# Fitting a nanobody to a bacterial DUF1564 protein

How do you grip a surface that mixes oily side chains with groups that need hydrogen bonds? That is the problem at this largely helical site on a bacterial DUF1564 family protein. A binder has to cover the hydrocarbon without stranding polar atoms away from water.

Target sequence: MPSQKRETSYDYVCFSELLYEYDKPKETEKKIKRRLKYYELGDYDQDRVDTIRKLKNDLSEEIQKNSGSKYYLGSKEIYAALNDFDFDLLLKDFQLKYQRISKDDMSSILLIAIYTYYLR

Starting nanobody: QVQLQESGGGLVQPGGSLRLSCAASGFTFSSYIMSWVRQAPGEGREWVSSIFPDGDHKYYADSVKGRFTIARDNVKNTLYLLMDSLKSDDTAVYYCARQKRGTLDYDSWGQGTQVTVSS

This is the structural model for those sequences.
């Protein structure tokens, strides 16, 4: 039976699980290992996961600044909107900070971070 | 050619419920973030809810949180919005929108379905 492997990646799987880690690192590690195996993405690499955890903390801190972020463009609406943030500049700067993460993965990670920390 | 077709709108009393559907064709539905966006008369567009391809990451505007539920069926290529406890402020045209991959922009929109909540 073919696996469900397709348009997901190691780093995205890690990030998506780490978003909801809270105080449960052992459960999160278990979920990451299960998904890495399911998608045939490779073995659990603690250094790689720790890098993604640092990225999550950096993005959480930056995006939750809201209008205090240098990436905030302002809203033309009375409601929060996706394009209130400068996606291109976020992508450029965070790719430079986290060069081991592919551009496609960083793009996916930034999207879910804006949803999670800004639009909620 | 990408097509998004909303249905299920109508007239309902406050406190009532509606179920919106959006039939998608012409693209790989299961690989896109899909959203509901609404527009009340004389106002700008308001983001309502989004759902990621995996179906587990769901997001809601504060104004609808706890009352609306977004869902997707990747086999039927259909997006849903289950709306409960409707208020007059929910009166709007509701649009299904596809998020352009790798961006914050919407690149395809449905024609919209009218929801009217009147006492």
């Amino acid at each position: 039976m073919p696996s469900q492997k397709r348009e997901t990646s190691y780093d995205y799987v890690c990030f998506s699980e780490l978003l909801y880690e809270y105080d449960k690192p052992k459960e999160t590690e278990k979920k990451i290992k299960r998904r890495l195996k399911y998608y045939e993405l490779g073995d659990y690499d603690q250094d790689r996961v720790d890098t993604i955890r640092k990225l999550k903390n950096d993005l959480s801190e930056e995006i939750q600044k809201n209008s205090g972020s240098k990436y905030y463009l302002g809203s033309k609406e009375i409601y929060a909107a996706l394009n209130d943030f400068d996606f291109d500049l976020l992508l450029k700067d965070f790719q430079l900070k986290y060069q081991r993460i592919s551009k496609d993965d960083m793009s996916s990670i930034l999207l879910i971070a804006i949803y999670t920390y800004y639009l909620r | 050619q990408v097509q998004l077709q909303e249905s299920g709108g109508g007239l309902v009393q406050p406190g009532g419920s509606l179920r919106l559907s959006c039939a998608a064709s012409g693209f790989t539905f299961s690989s896109y973030i899909m959203s509901w966006v609404r527009q009340a008369p004389g106002e700008g567009r308001e983001w309502v809810s989004s759902i990621f391809p995996d179906g587990d990451h769901k997001y809601y505007a504060d104004s609808v949180k706890g009352r609306f539920t977004i869902a997707r069926d990747n086999v039927k290529n259909t997006l849903y919005l289950l709306m409960d406890s409707l208020k007059s402020d929910d009166t709007a045209v509701y649009y299904c929108a596809r998020q352009k991959r790798g961006t914050l922009d919407y690149d395809s929109w449905g024609q919209g379905t009218q929801v009217t909540v009147s006492s």

All structures and outcomes here are computed, not measured. Each candidate makes one replacement in the baseline, the best design so far. Numbering runs sequentially along each chain, without an antibody scheme.

1. Is binding predicted to survive S50R intact? No, it weakens. Ser50, in the binder's CDR2 loop, rests against target Tyr115 and hydrogen-bonds to it. With arginine, the binder has no reliable placement, perhaps because a long, charged side chain cannot fit where serine does.

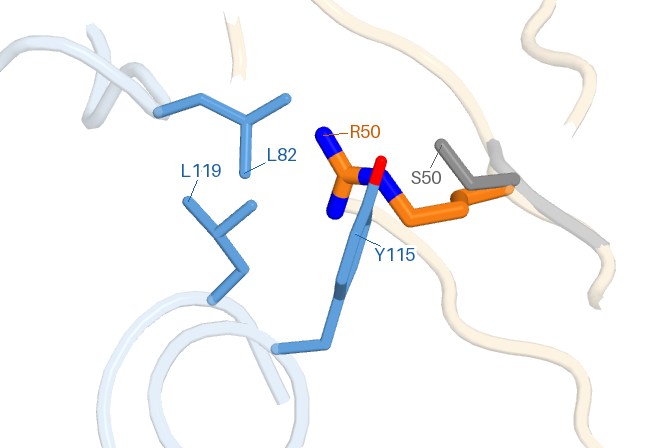
S50R laid onto the earlier pose, with the old side chain gray, the new one orange, and target Leu82, Tyr115 and Leu119 blue. Dashes in these pictures mark polar contacts in a single prediction; only those that persist from model to model count as bonds in the text.

2. Is S50M a gain, a loss or neutral for predicted binding? A loss. Methionine carries no charge, yet the arrangement of the complex is again uncertain. It adds bulk and removes the hydroxyl facing target Tyr115, and either could be responsible.

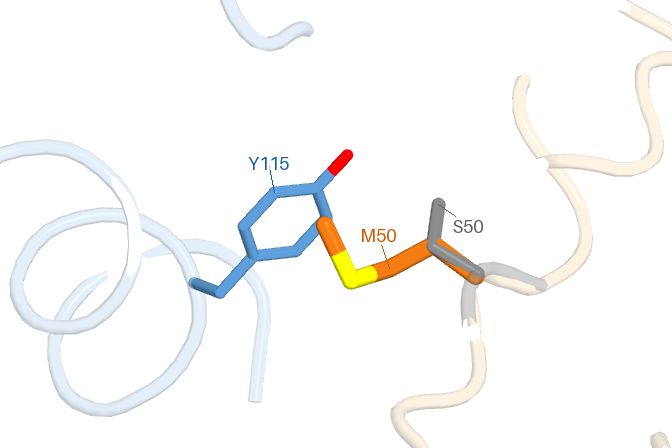
S50M laid onto the earlier pose, beside target Tyr115.

3. Would Q99N make the binder better? Probably not; it looks worse in the prediction. Gln99, in the binder's CDR3, touches target Leu82 and Tyr115 and hydrogen-bonds to the latter. Asparagine gives no dependable docking. Its amide sits on a side chain one carbon shorter, so reach may matter.

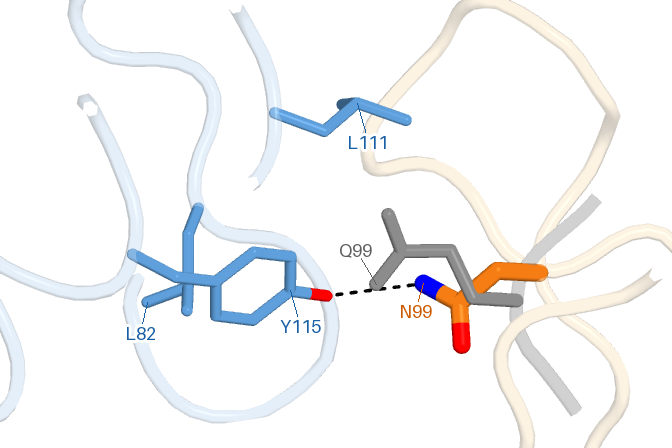
Q99N with target Leu82, Leu111 and Tyr115.

4. Does Q99Y weaken or strengthen the modelled association? It weakens it, leaving the binder's position unresolved. Tyrosine has reach and can hydrogen-bond, but its rigid ring may be unable to approach target Tyr115 as the flexible glutamine does.

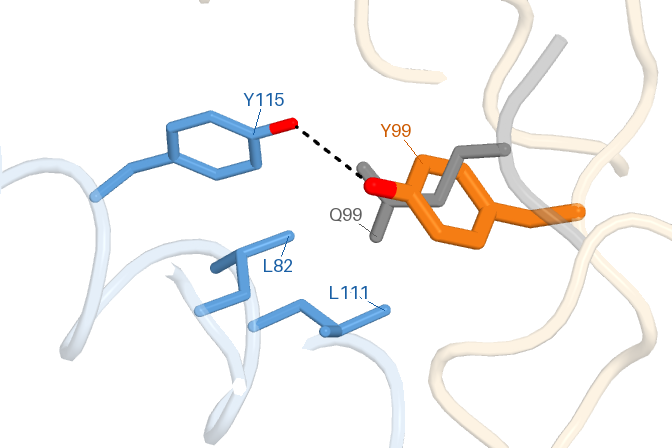
Q99Y with target Leu82, Leu111 and Tyr115.

5. Does computed binding survive Y59L intact? No, it weakens. The binder's CDR2 Tyr59 lies against target Tyr115 and Thr116, with a hydrogen bond to the threonine. The leucine candidate finds no convincing fit, which suggests that hydrophobicity alone cannot stand in for a ring and its hydroxyl.

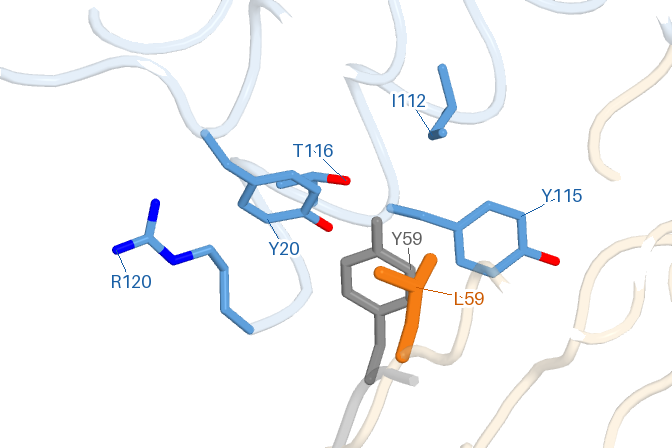
Y59L with target Tyr20, Ile112, Tyr115, Thr116 and Arg120.

6. Does I33Y count as a predicted gain, a loss or neither? A loss. Ile33, in the binder's CDR1, offers a compact hydrophobic surface to target Tyr115. Tyrosine leaves the complex poorly defined, possibly because its larger ring crowds this part of the interface.

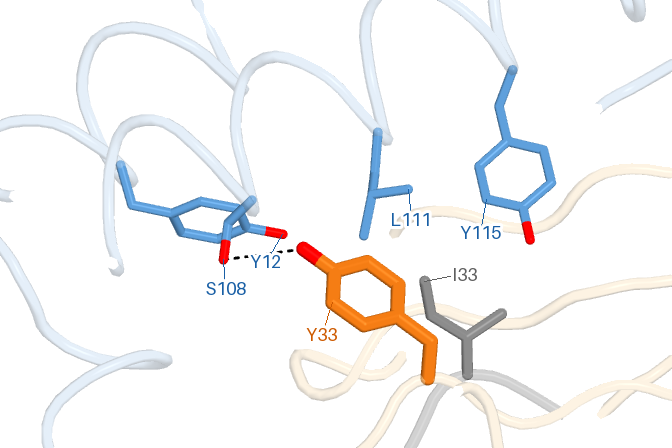
I33Y with target Tyr12, Ser108, Leu111 and Tyr115.

7. Would L104I improve the binder? Probably, yes: predicted binding is better. The binder's CDR3 Leu104 meets target Leu82, Asn83, Phe87, Leu111 and Ile114, while isoleucine keeps only Leu82, Asn83 and Phe87. Binder Ile33 also eases away from target Tyr115, and binder Tyr106 from target Leu82. The differently branched shape may sit more comfortably, but the contacts do not explain the gain. L104I joins the baseline.

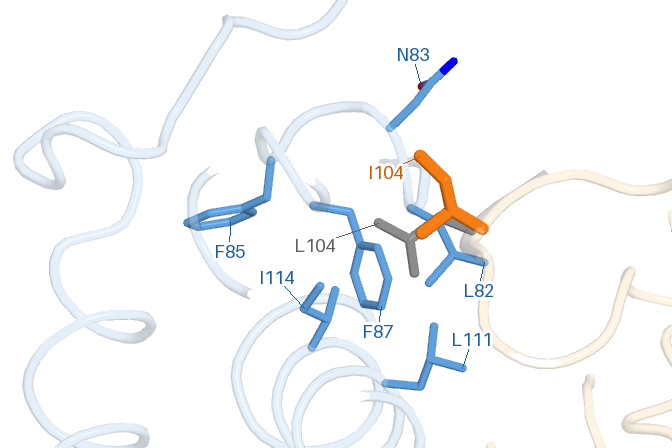
L104I with target Leu82, Asn83, Phe87, Leu111 and Ile114.

8. Is I33F expected to weaken or strengthen the association? It weakens it greatly. Binder Ile33 now only grazes target Leu111 and Tyr115, yet phenylalanine leaves no trustworthy placement. Since tyrosine also fares poorly here, ring bulk is a likelier culprit than the hydroxyl.

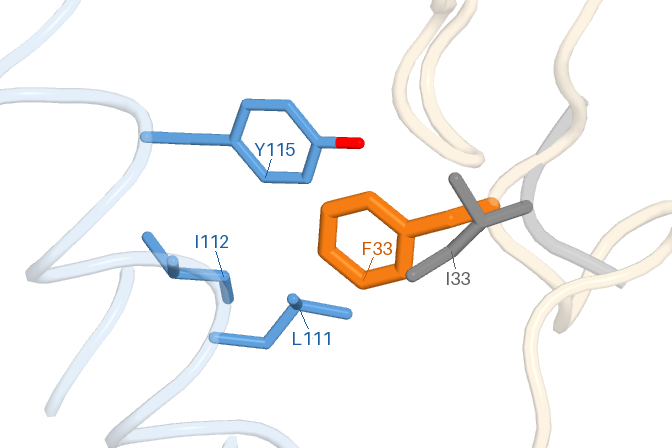
I33F with target Leu111, Ile112 and Tyr115.

9. Does predicted binding come through D54Y intact? Yes, and it improves. Asp54, in the binder's CDR2, makes a backbone hydrogen bond to target Arg6 and also bonds to target Tyr12. Tyrosine instead leans on target Glu7, while binder Asp56 takes up hydrogen bonding to Tyr12. The benefit may come from adding ring surface while a neighbour covers the polar role. D54Y is carried forward.

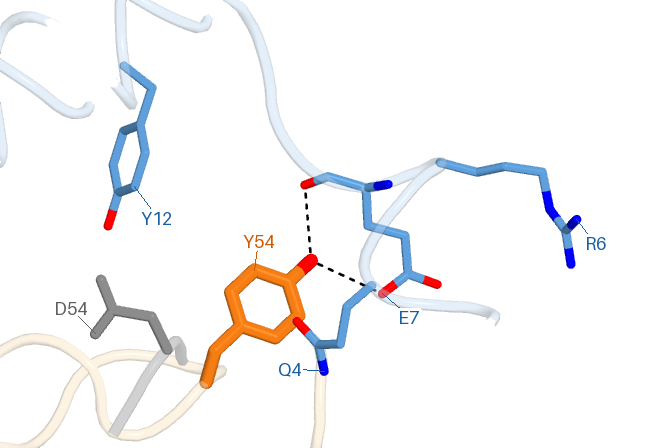
D54Y with target Gln4, Arg6, Glu7 and Tyr12.

10. Is S35L a gain, a loss or neutral for modelled binding? About neutral. The binder's CDR1 Ser35 just brushes target Tyr115, and leucine makes no lasting contact with the target. Binder Tyr106 regains its contact with target Leu82, without a clear net benefit. The baseline keeps serine.

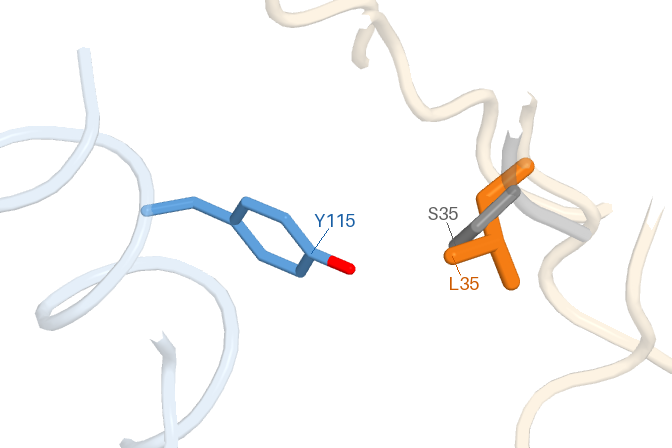
S35L beside target Tyr115.

11. Would Y59G make a better binder? Probably not; the prediction is far worse. Glycine removes the ring that meets target Tyr115 and Thr116, along with the hydrogen bond to Thr116, and no well-defined complex emerges. Extra backbone flexibility may compound the loss.

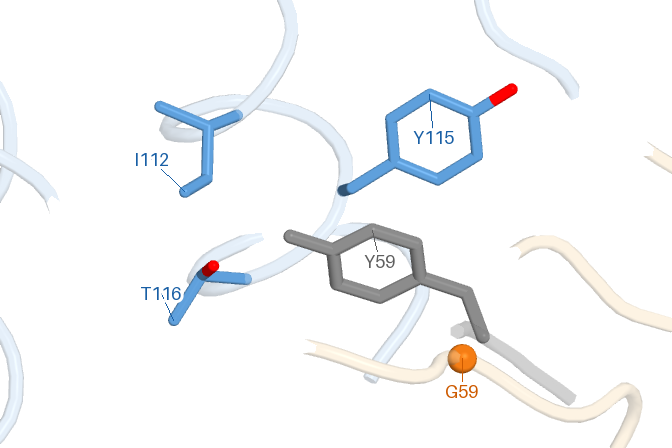
Y59G with target Ile112, Tyr115 and Thr116.

12. Does F52M weaken or strengthen the computed association? It weakens it. Methionine touches target Ile112 and Tyr115, just as the binder's CDR2 Phe52 does. Binder Ile33 regains target Tyr115, and binder Tyr54 meets target Thr8 and hydrogen-bonds to its backbone, but binder His57 loses target Ile112. A flat, rigid ring may support this patch better than a flexible chain.

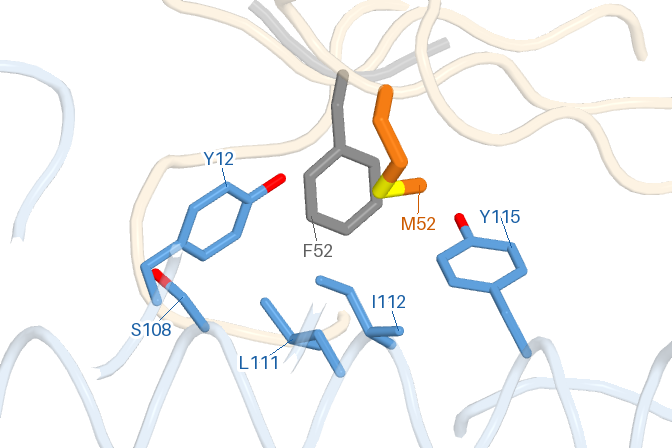
F52M with target Tyr12, Ser108, Leu111, Ile112 and Tyr115.

13. Is binding expected to survive S50D intact? No, it weakens sharply. Where binder Ser50 hydrogen-bonds to target Tyr115, aspartate yields no settled arrangement. Burying a negative charge is probably costly, and together with arginine and methionine, this points to a need for something small, neutral and polar.

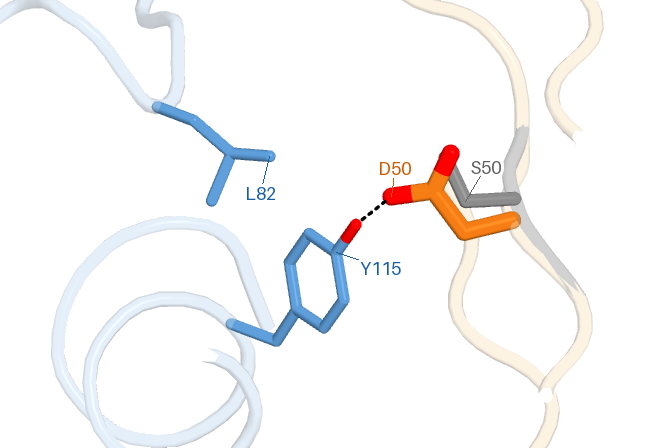
S50D with target Leu82 and Tyr115.

14. Is H57F a predicted gain, a loss or neutral? A gain. His57, in the binder's CDR2, contacts target Ser16 and Ile112 and hydrogen-bonds to the serine. Phenylalanine gives up that bond, keeps those neighbours and reaches target Leu19. Covering more hydrophobic helix surface appears to outweigh the polar loss. H57F enters the baseline.

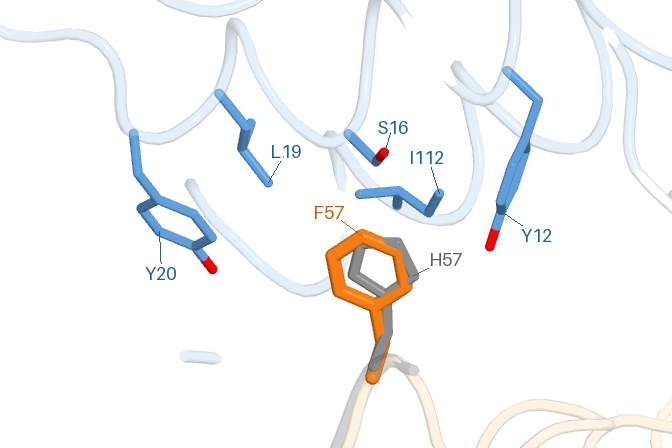
H57F with target Tyr12, Ser16, Leu19, Tyr20 and Ile112.

15. Would F29S make the binder better? Probably, yes: modelled binding improves. Neither phenylalanine nor serine at this binder CDR1 position holds a contact with the target, and binder Tyr54 loses a hydrogen bond to the backbone of target Glu7. The contacts offer no explanation, though an indirect effect on loop shape is possible. F29S is kept.

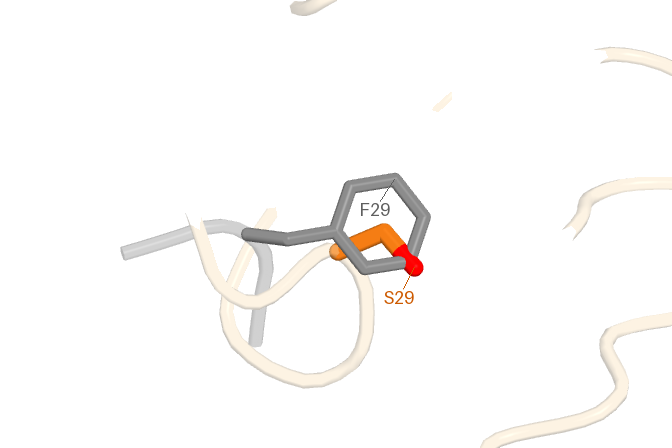
F29S, with no target residue near enough to be drawn.

16. Does I104E weaken or strengthen the predicted association? It weakens it severely. Binder Ile104 nestles against target Leu82, Asn83 and Phe87, whereas the glutamate candidate cannot be placed with any assurance. A carboxylate would probably shed water here with little compensation from its mostly oily neighbours.

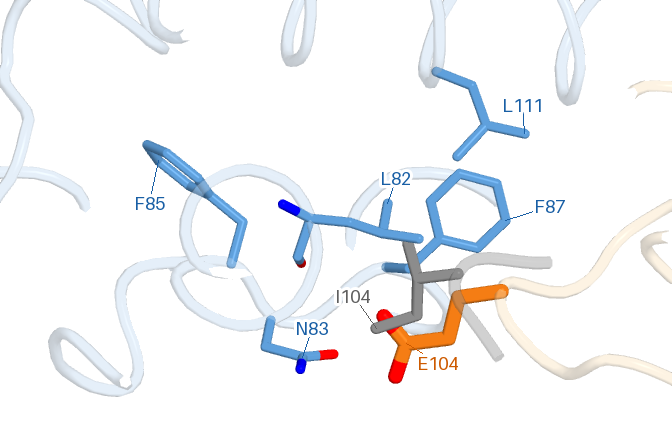
I104E with target Leu82, Asn83, Phe85, Phe87 and Leu111.

17. Does modelled binding survive Y54D intact? No, it weakens. In the current baseline, binder Tyr54 lies against target Arg6, and the restored aspartate does too. Opposite charges might seem the better match, but the ring may cover more of the arginine. The result agrees with the earlier preference for tyrosine.

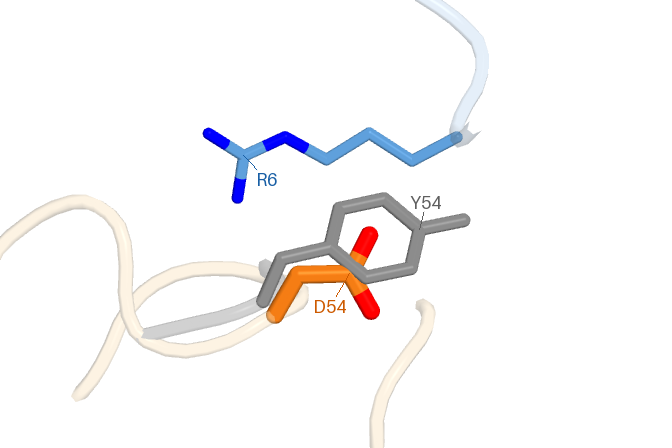
Y54D beside target Arg6.

18. Is F57I a gain, a loss or neutral for computed binding? A large loss. Binder Phe57 now spans target Ser16, Leu19, Tyr20 and Ile112, and isoleucine leaves the docking in doubt. It is also hydrophobic, but probably lacks the reach and flat face that phenylalanine and histidine offer.

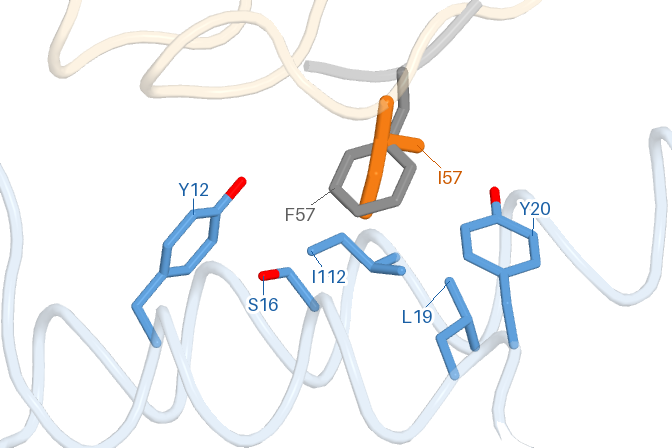
F57I with target Tyr12, Ser16, Leu19, Tyr20 and Ile112.

The best design carries F29S/D54Y/H57F/L104I. It is predicted to bind far better than the starting nanobody, and its interface is modelled with confidence.

Final nanobody: QVQLQESGGGLVQPGGSLRLSCAASGFTSSSYIMSWVRQAPGEGREWVSSIFPYGDFKYYADSVKGRFTIARDNVKNTLYLLMDSLKSDDTAVYYCARQKRGTIDYDSWGQGTQVTVSS

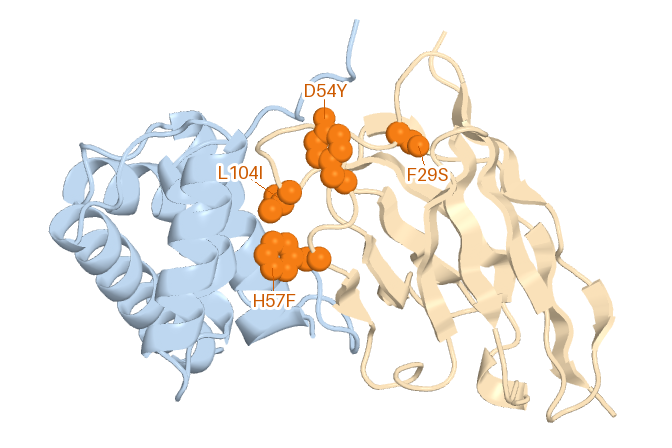
The whole final complex, with the target pale blue, the binder pale orange and the side chains that differ from the start as orange spheres.

So what does this target want? The predictions favor a close fit around target Tyr115. Binder Ser50 and Gln99 supply its hydrogen bonds, while binder Ile33, Trp47, Phe52 and Tyr59 surround it. Among the side chains tried, that means a small hydroxyl at 50, a full-length glutamine at 99, a compact hydrophobe at 33 and a ring at 52. At 59 it means tyrosine, which also bonds to target Thr116.

Around that centre, the predictions favor isoleucine at binder position 104, facing target Leu82 and Phe87, and phenylalanine at 57, facing target Leu19, Tyr20 and Ile112. Tyrosine is preferred at 54, beside target Arg6, while binder Asp56 forms a salt bridge with that arginine and a hydrogen bond to target Tyr12. Binder Ser29 helps for reasons that remain unclear. The binder's framework adds contacts with target Glu77, Tyr79, Leu119 and Arg120, though no candidate tests their importance.

The predictions disfavor a charge at binder position 50, a negative charge at 104, extra bulk at 33, 50 or 99, a shorter side chain at 99, and removal of the rings at 52, 54, 57 or 59. They reward the shape of a side chain as well as its chemistry, so even a replacement that looks conservative deserves a check.